# Designing a minibinder against 5-hydroxyisourate hydrolase

The target was 5-hydroxyisourate hydrolase from Hymenoptera.

Target sequence: MTFLLLHMSTSVIKEKLSITTHVLDTSRGRPADGLFVCLYKFENNKWIFLKESTTDSNGRCQNLLQDIQENPGSGRFKIEFRVNDYFKRIATAFMYPMIDVMFDVQHPNEHYHIPLLLNPFGYTTYRGS

Starting binder: MSETAKHYFEQAIEMYLDARDYYLKNVTGPNADEIIEAKMRDLGEALEVFARNYIRAEREARQ

The predicted pose of the binder on its target:
């Protein structure tokens, strides 16, 4: 009984890191459908590529770490939004070739939702749920 | 039709409220109110675009 309770306590605490995003095009008032994003983690003085994905018809990327078996742990991550391809596709002038949003993960068993509100000449981001 | 514009507006509202809830829960200190108000103002301006699209689509559907 005692050994099982200790083992269950330690194993139950550990959940996997989850990273998601949601991109809304505020110049058109709609989701940014089909926008490429890349996730990186900073390790050994360089950015390590983890995942490339594309926003769905609602402008969402599901968990970017879904295909990664090991939890990458705490550290510095970035999501790179390839907005140039998106704006070229909708024939809109823009000033950003890409947008890199860096953030620190201090709790590597939590959910990190990093949305982007995007227009051709500005953006805002925040952490949500 | 106005149903698509309504759906986009509802997504923008969801994003706005999610941001507000996170900031209220997690932004603390002597400048917390100013930080929250500034962010909500920025998000509210973006929300306006979605709202105007929905109102326009509703008007066009009546004509």
């Amino acid at each position: 009984m005692t050994f099982l309770l200790l083992h269950m306590s330690t194993s139950v605490i550990k959940e996997k890191l989850s990273i998601t995003t949601h991109v809304l095009d505020t110049s058109r008032g709609r989701p940014a459908d089909g926008l490429f994003v890349c996730l990186y983690k900073f390790e050994n003085n360089k950015w390590i590529f983890l995942k490339e994905s594309t926003t769905d018809s609602n402008g969402r990327c599901q968990n970017l770490l879904q295909d990664i078996q090991e939890n990458p742990g705490s550290g510095r991550f970035k999501i790179e939004f390839r907005v140039n391809d998106y704006f070229k596709r909708i024939a809109t002038a823009f000033m950003y070739p890409m947008i890199d949003v860096m953030f620190d993960v201090q709790h590597p068993n939590e959910h990190y939702h990093i949305p982007l509100l995007l227009n051709p000449f500005g953006y805002t981001t925040y952490r949500g749920s | 039709m106005s149903e698509t514009a309504k759906h986009y507006f509802e997504q923008a509202i969801e994003m706005y409220l999610d941001a507000r809830d996170y900031y209220l829960k997690n932004v603390t200190g002597p400048n917390a109110d100013e930080i929250i108000e500034a962010k909500m103002r920025d998000l509210g301006e973006a929300l306006e675009v979605f709202a105007r699209n929905y109102i326009r689509a509703e008007r066009e559907a009546r004509q």

All structures and binding effects described here were predicted by computation, not measured at the bench.

1. When Y8K and N53S were introduced into the starting design, predicted binding declined sharply. On the binder, Tyr8 in helix 1 had rested against target Arg30 and Pro31, and Asn53 in helix 2 had hydrogen-bonded to the backbone of target Arg28. The variant could not be placed reliably, and neither swap could be blamed alone.

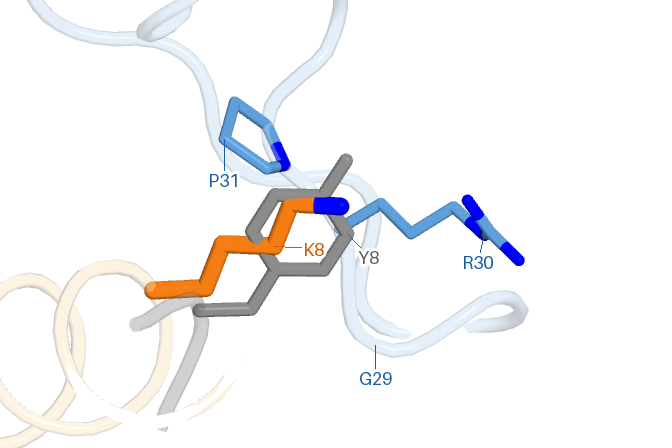
Y8K beside target Arg30 and Pro31, with the old side chain gray, the new one orange and target residues blue. Dashes in these pictures mark polar contacts in a single prediction; the text follows the consensus of the predictions, so the two can differ.

2. With D18Q in helix 1 and F50S in helix 2, the binder was predicted to fall far short of the starting design. Asp18 had hydrogen-bonded to target Ser129, while Phe50 had covered target Leu24, Thr26, Gly29 and Arg30. No dependable binding mode emerged. Serine probably could not replace that broad ring, though either swap may have contributed.

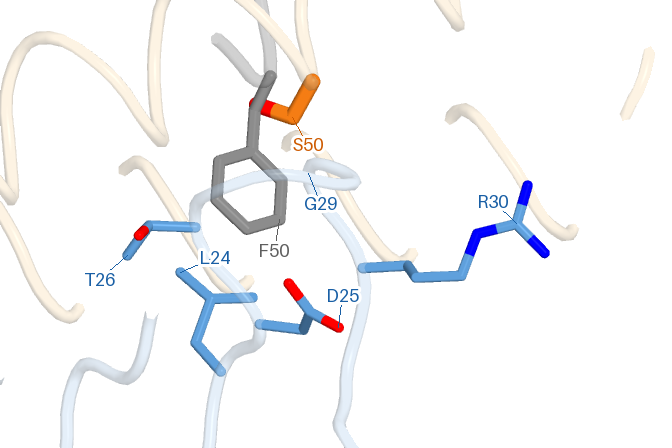
F50S near target Leu24, Thr26, Gly29 and Arg30.

3. Following Y22A in helix 1 and A46M in helix 2, predicted binding was enhanced, and this variant became the current lead. Ala22 gave up tyrosine's hydrogen bond to target Arg127 and most of its packing. Met46 kept alanine's contact with target Thr26 and also reached Leu117. Binder Leu47 and Val49 gained contacts with target Leu117 and Gly29, respectively, and binder Asp18 bonded to target Tyr126. The pair may have let the helices settle more favorably.

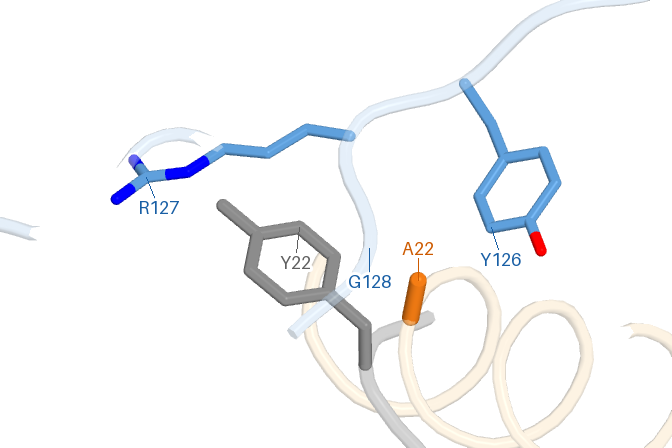
Y22A beside target Tyr126, Arg127 and Gly128.

4. After the swaps Y8W and L43F, computed affinity held about level, and the lead was kept. Trp8 lay against target Arg30 and Pro31, as tyrosine had. In helix 2, Phe43 retained leucine's contacts with target Leu117 and Thr124 and added Tyr126, while binder Gln11 lost its hydrogen bond to target Asn58. The swaps could have been individually neutral or could have offset each other.

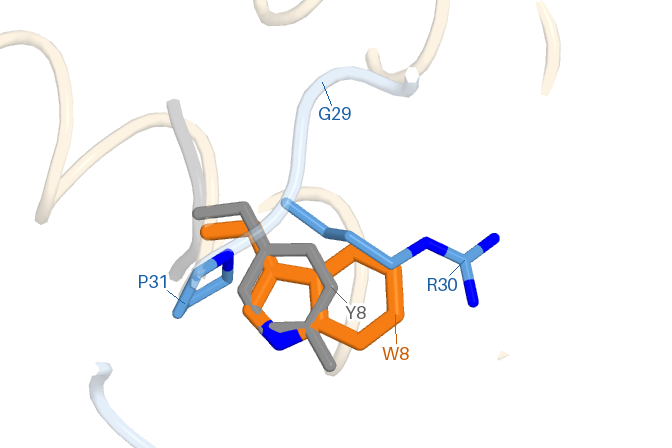
Y8W near target Gly29, Arg30 and Pro31.

5. For M46A with L47I, both in helix 2, predicted binding went up, giving a new lead. The restored Ala46 touched target Thr26 but no longer Leu117, and Ile47 only grazed Leu117, where leucine had packed. Binder Asp18 also lost its bond to target Tyr126. These thinner contacts did not explain the gain.

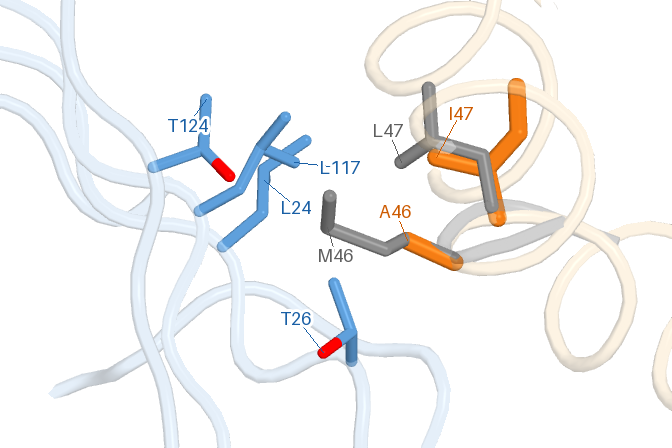
M46A and L47I near target Thr26 and Leu117.

6. After Q11Y and E14Y in helix 1, the binder was expected to bind more loosely than the current lead. Gln11 had hydrogen-bonded to target His22 and Asn58. Tyr11 added packing against target Leu24 and Pro31 but lost the His22 bond, and binder His7 lost its bond to Asn58. Glu14 had brushed target Arg60, whereas Tyr14 found no stable partner. Extra aromatic surface apparently did not repay the lost polar contacts.

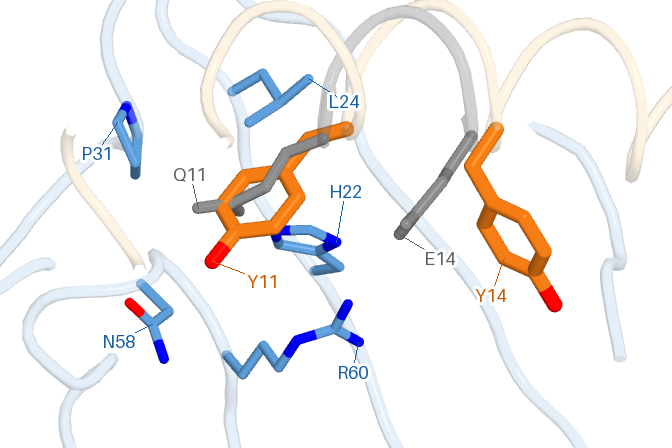
Q11Y and E14Y near target His22, Asn58 and Arg60.

7. When Q11N alone was introduced into the current lead, predicted binding declined steeply, leaving no trustworthy model of the complex. Asparagine kept the amide but was one methylene shorter, which suggested that bridging target His22 and Asn58 required glutamine's reach.

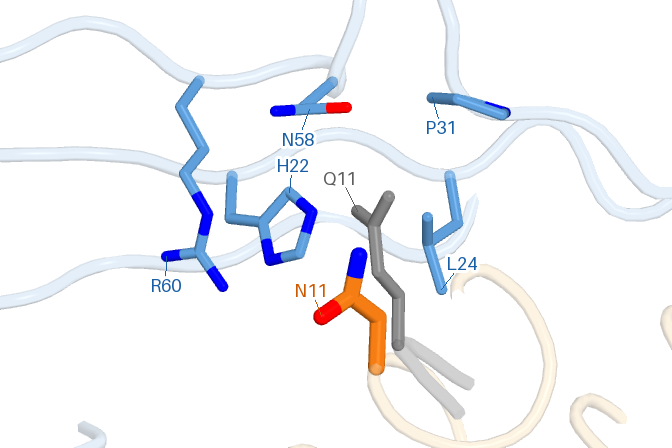
Q11N beside target His22 and Asn58.

8. With L43G and F50Y in place, the binder was predicted to underperform the current lead by a wide margin, and its placement was uncertain. Glycine removed the side chain that had met target Leu117 and Thr124 and may have loosened helix 2. Tyr50 added a hydroxyl to the ring beside target Leu24 and Thr26, where it might have been costly to bury.

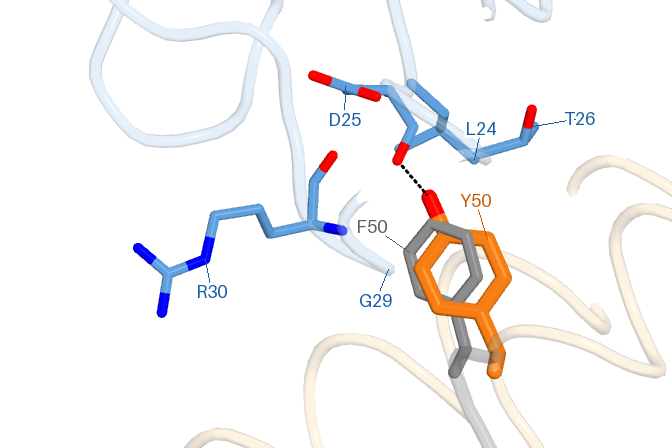
F50Y near target Leu24, Thr26, Gly29 and Arg30.

9. Following A46Y and I47M, modelled binding was reduced. Tyr46 extended beyond alanine's contact with target Thr26 to Leu117 and Thr124, and Met47 pressed against Leu117 more fully than isoleucine had. Binder Leu43, however, lost contact with Thr124. The larger side chains may have competed with their neighbor for the same surface.

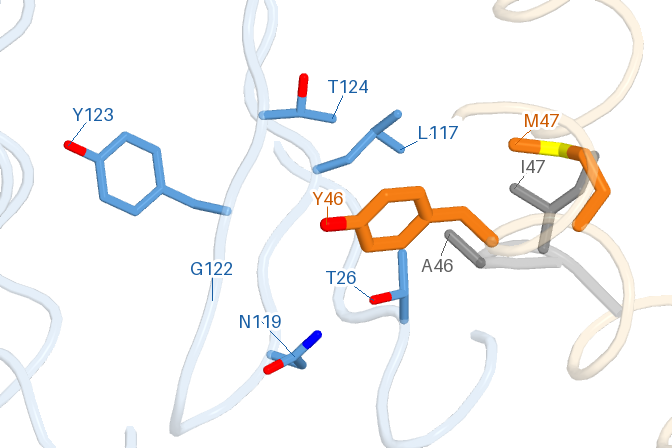
A46Y and I47M near target Thr26, Leu117 and Thr124.

10. As a result of M15I and A22S in helix 1, predicted affinity decreased. Met15 had nestled among target His22, Leu24, Pro115, Leu117 and Tyr126, and Ile15 kept all but Pro115. Ser22, unlike alanine, hydrogen-bonded to the backbone of target Arg127, but binder Leu43 came away from Leu117 and Thr124. The shorter, branched isoleucine may have fitted less well, although its effect was not isolated.

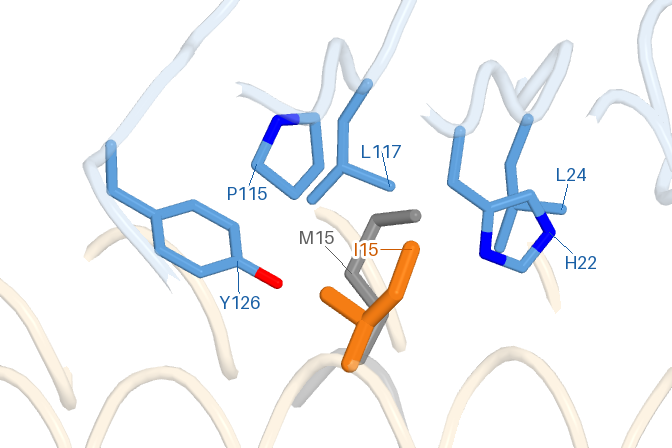
M15I among target His22, Leu24, Pro115, Leu117 and Tyr126.

11. For Q11E with D18L, predicted binding went down heavily, and no convincing complex formed. Glutamate put a charge in place of the amide that had bonded to target His22 and Asn58. Leucine's side chain could not reproduce the hydrogen bonds from Asp18 to target Ser129. Either change might have accounted for the loss.

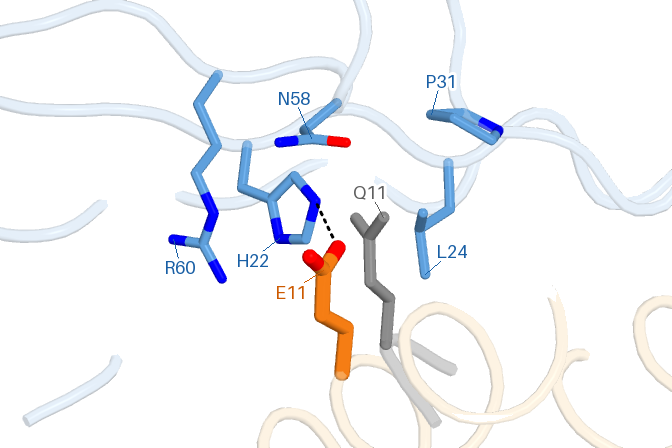
Q11E near target His22, Asn58 and Arg60.

12. After M15D and I47L, the binder was expected to hold the target more loosely. Asp15 hydrogen-bonded to target His22 but surrendered methionine's packing against Pro115, Leu117 and Tyr126. Leu47 lost even isoleucine's light touch on target Leu117. A short, charged side chain probably suited the largely nonpolar surroundings of binder position 15 poorly.

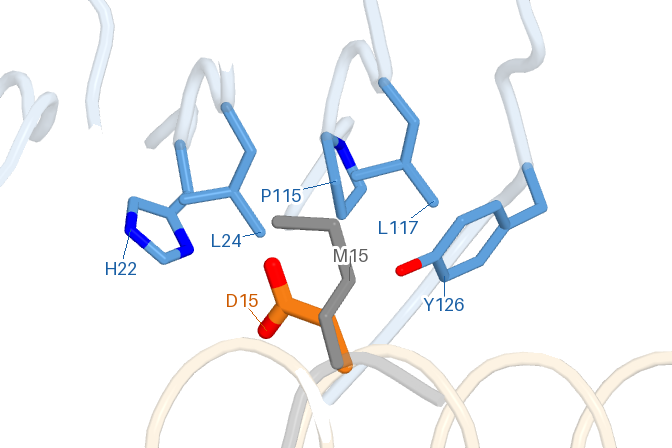
M15D among target His22, Leu24, Pro115, Leu117 and Tyr126.

13. When Y8E and D18E were introduced into the current lead, predicted binding declined. Glu8 formed a salt bridge with target Arg30, where the lead's tyrosine had made a hydrogen bond. Glu18 gained a bond to target Tyr126 and kept the one to the Ser129 backbone, but lost the one to its side chain. The new polar contacts seemingly did not make up for losing the ring, aspartate's shorter geometry, or both.

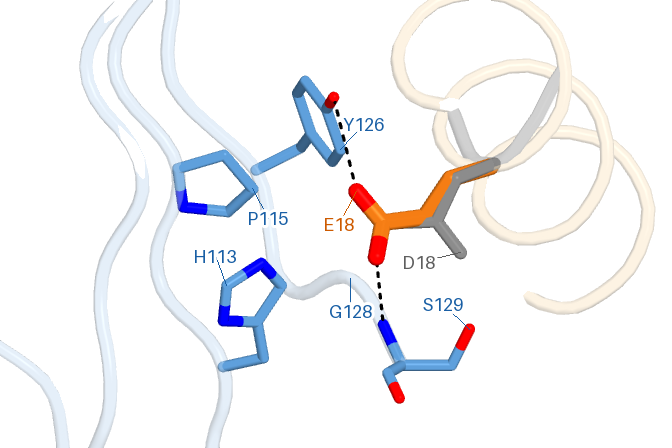
D18E beside target Tyr126, Gly128 and Ser129.

14. With L43F alone in place, the binder was predicted to outbind the current lead, and the swap was carried forward. Phe43 kept leucine's contact with target Leu117 and traded Thr124 for Tyr126. Binder Asp18 gained packing and a hydrogen bond with that tyrosine, and binder Ile47 closed onto Leu117. The larger ring plausibly suited a surface offering both aliphatic and aromatic partners.

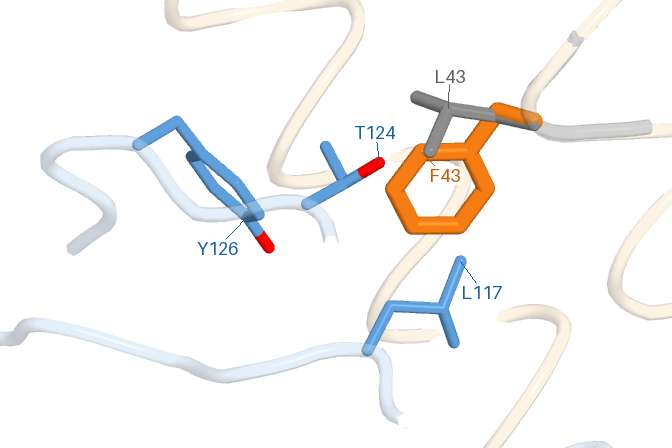
L43F near target Leu117, Thr124 and Tyr126.

15. Following Y8W, predicted binding was greatly reduced relative to the new lead. Tryptophan still covered target Arg30 and Pro31 but lacked tyrosine's hydrogen bond to Arg30, so this site probably favored a ring bearing a hydroxyl. In hindsight, L43F may have masked the cost of Y8W in variant 4, although the backgrounds differed.

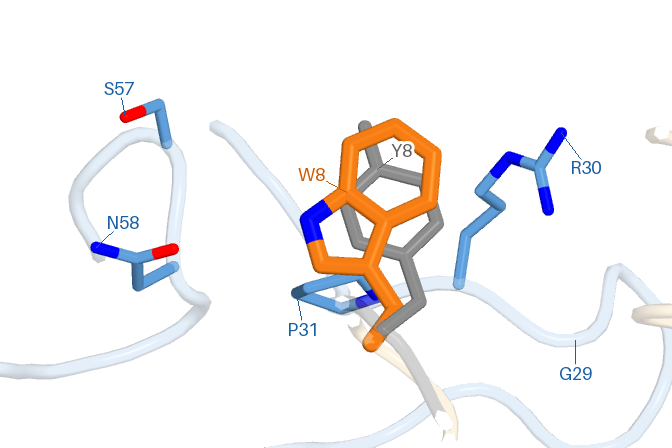
Y8W near target Arg30, Pro31 and Asn58.

16. As a result of Q11E alone, computed affinity decreased sharply. Glu11 left target His22 and Asn58 for a salt bridge with Arg60. Binder Glu14 lost the bridge it had made to that arginine in the lead, and binder His7 lost its bond to Asn58. The added charge appeared to take a neighbor's partner at the expense of the whole polar network.

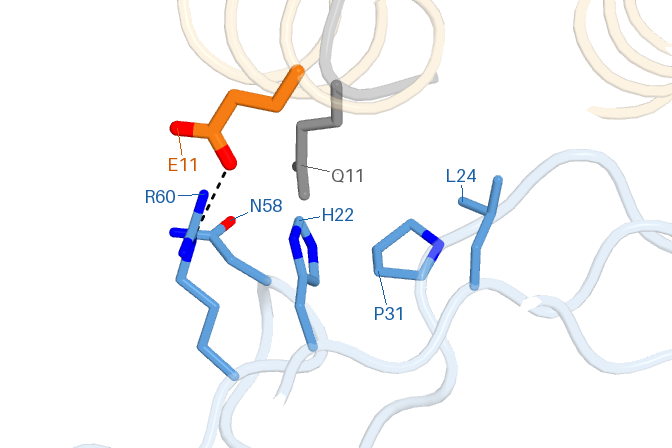
Q11E beside target His22, Asn58 and Arg60.

17. For V27P in the binder's loop with V49A in helix 2, predicted binding went down substantially. Val49 had lain against target Thr26 and Gly29, whereas alanine only skimmed Thr26. Neither valine nor proline at binder position 27 made lasting contact with the target. Binder Tyr8, Glu14 and Asn53 also lost their polar links to target Arg30, Arg60 and Arg28, respectively. Reduced packing or a reshaped loop could have shifted the helices.

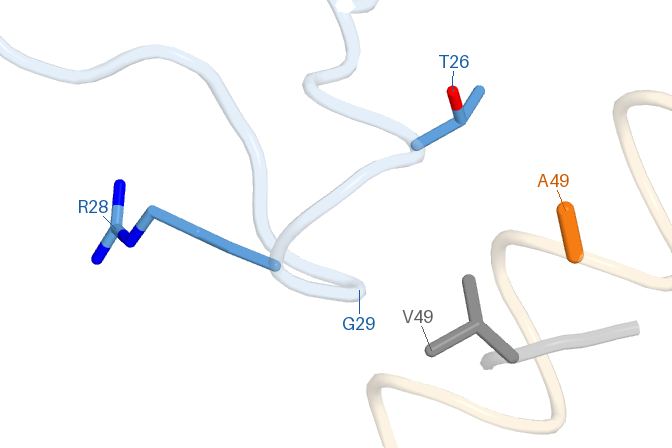
V49A near target Thr26, Arg28 and Gly29.

18. After M15H, the binder was expected to bind far more loosely than the current lead. His15 hydrogen-bonded to target His22 and Tyr126 but lost methionine's packing against Leu117 and Tyr126. Farther along helix 1, binder His7 and Gln11 lost their bonds to target Asn58, as did Tyr8 to target Arg30. A rigid, polar ring probably could not adapt to this site as methionine had.

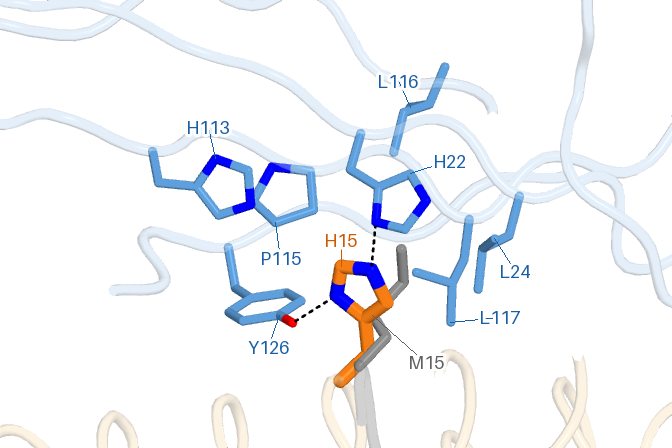
M15H among target His22, Leu24, Pro115, Leu117 and Tyr126.

The best design was variant 14, which carried Y22A, L43F and L47I and was predicted to bind far better than the start.

Final binder: MSETAKHYFEQAIEMYLDARDAYLKNVTGPNADEIIEAKMRDFGEAIEVFARNYIRAEREARQ

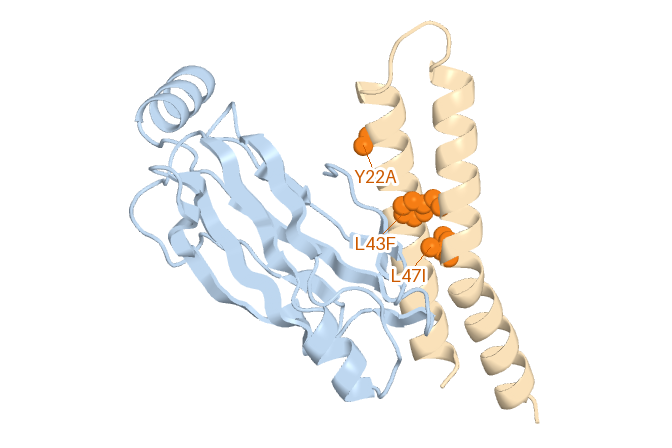
The final complex, with the target pale blue, the binder pale orange and side chains that differ from the start shown as orange spheres.

On binder helix 1, the predictions favored a flexible, nonpolar Met15 among target Leu24, Pro115, Leu117 and Tyr126, flanked by well-matched polar groups. These were Tyr8 against target Arg30, a neutral, full-length Gln11 between target His22 and Asn58, Glu14 at target Arg60, and Asp18 at target Tyr126 and Ser129. Alanine sufficed at binder position 22.

On helix 2, they favored hydrophobic packing, most clearly Phe43 against target Leu117 and Tyr126. Paired swaps gave less direct support for a small Ala46, for Ile47, and for Val49 and Phe50 over target Thr26 and Gly29. The predictions argued against shortening or charging Gln11, replacing Tyr8 with tryptophan, making position 15 polar, or stripping the large nonpolar side chains from helix 2. A new hydrogen bond or salt bridge generally failed to help when it displaced these core contacts.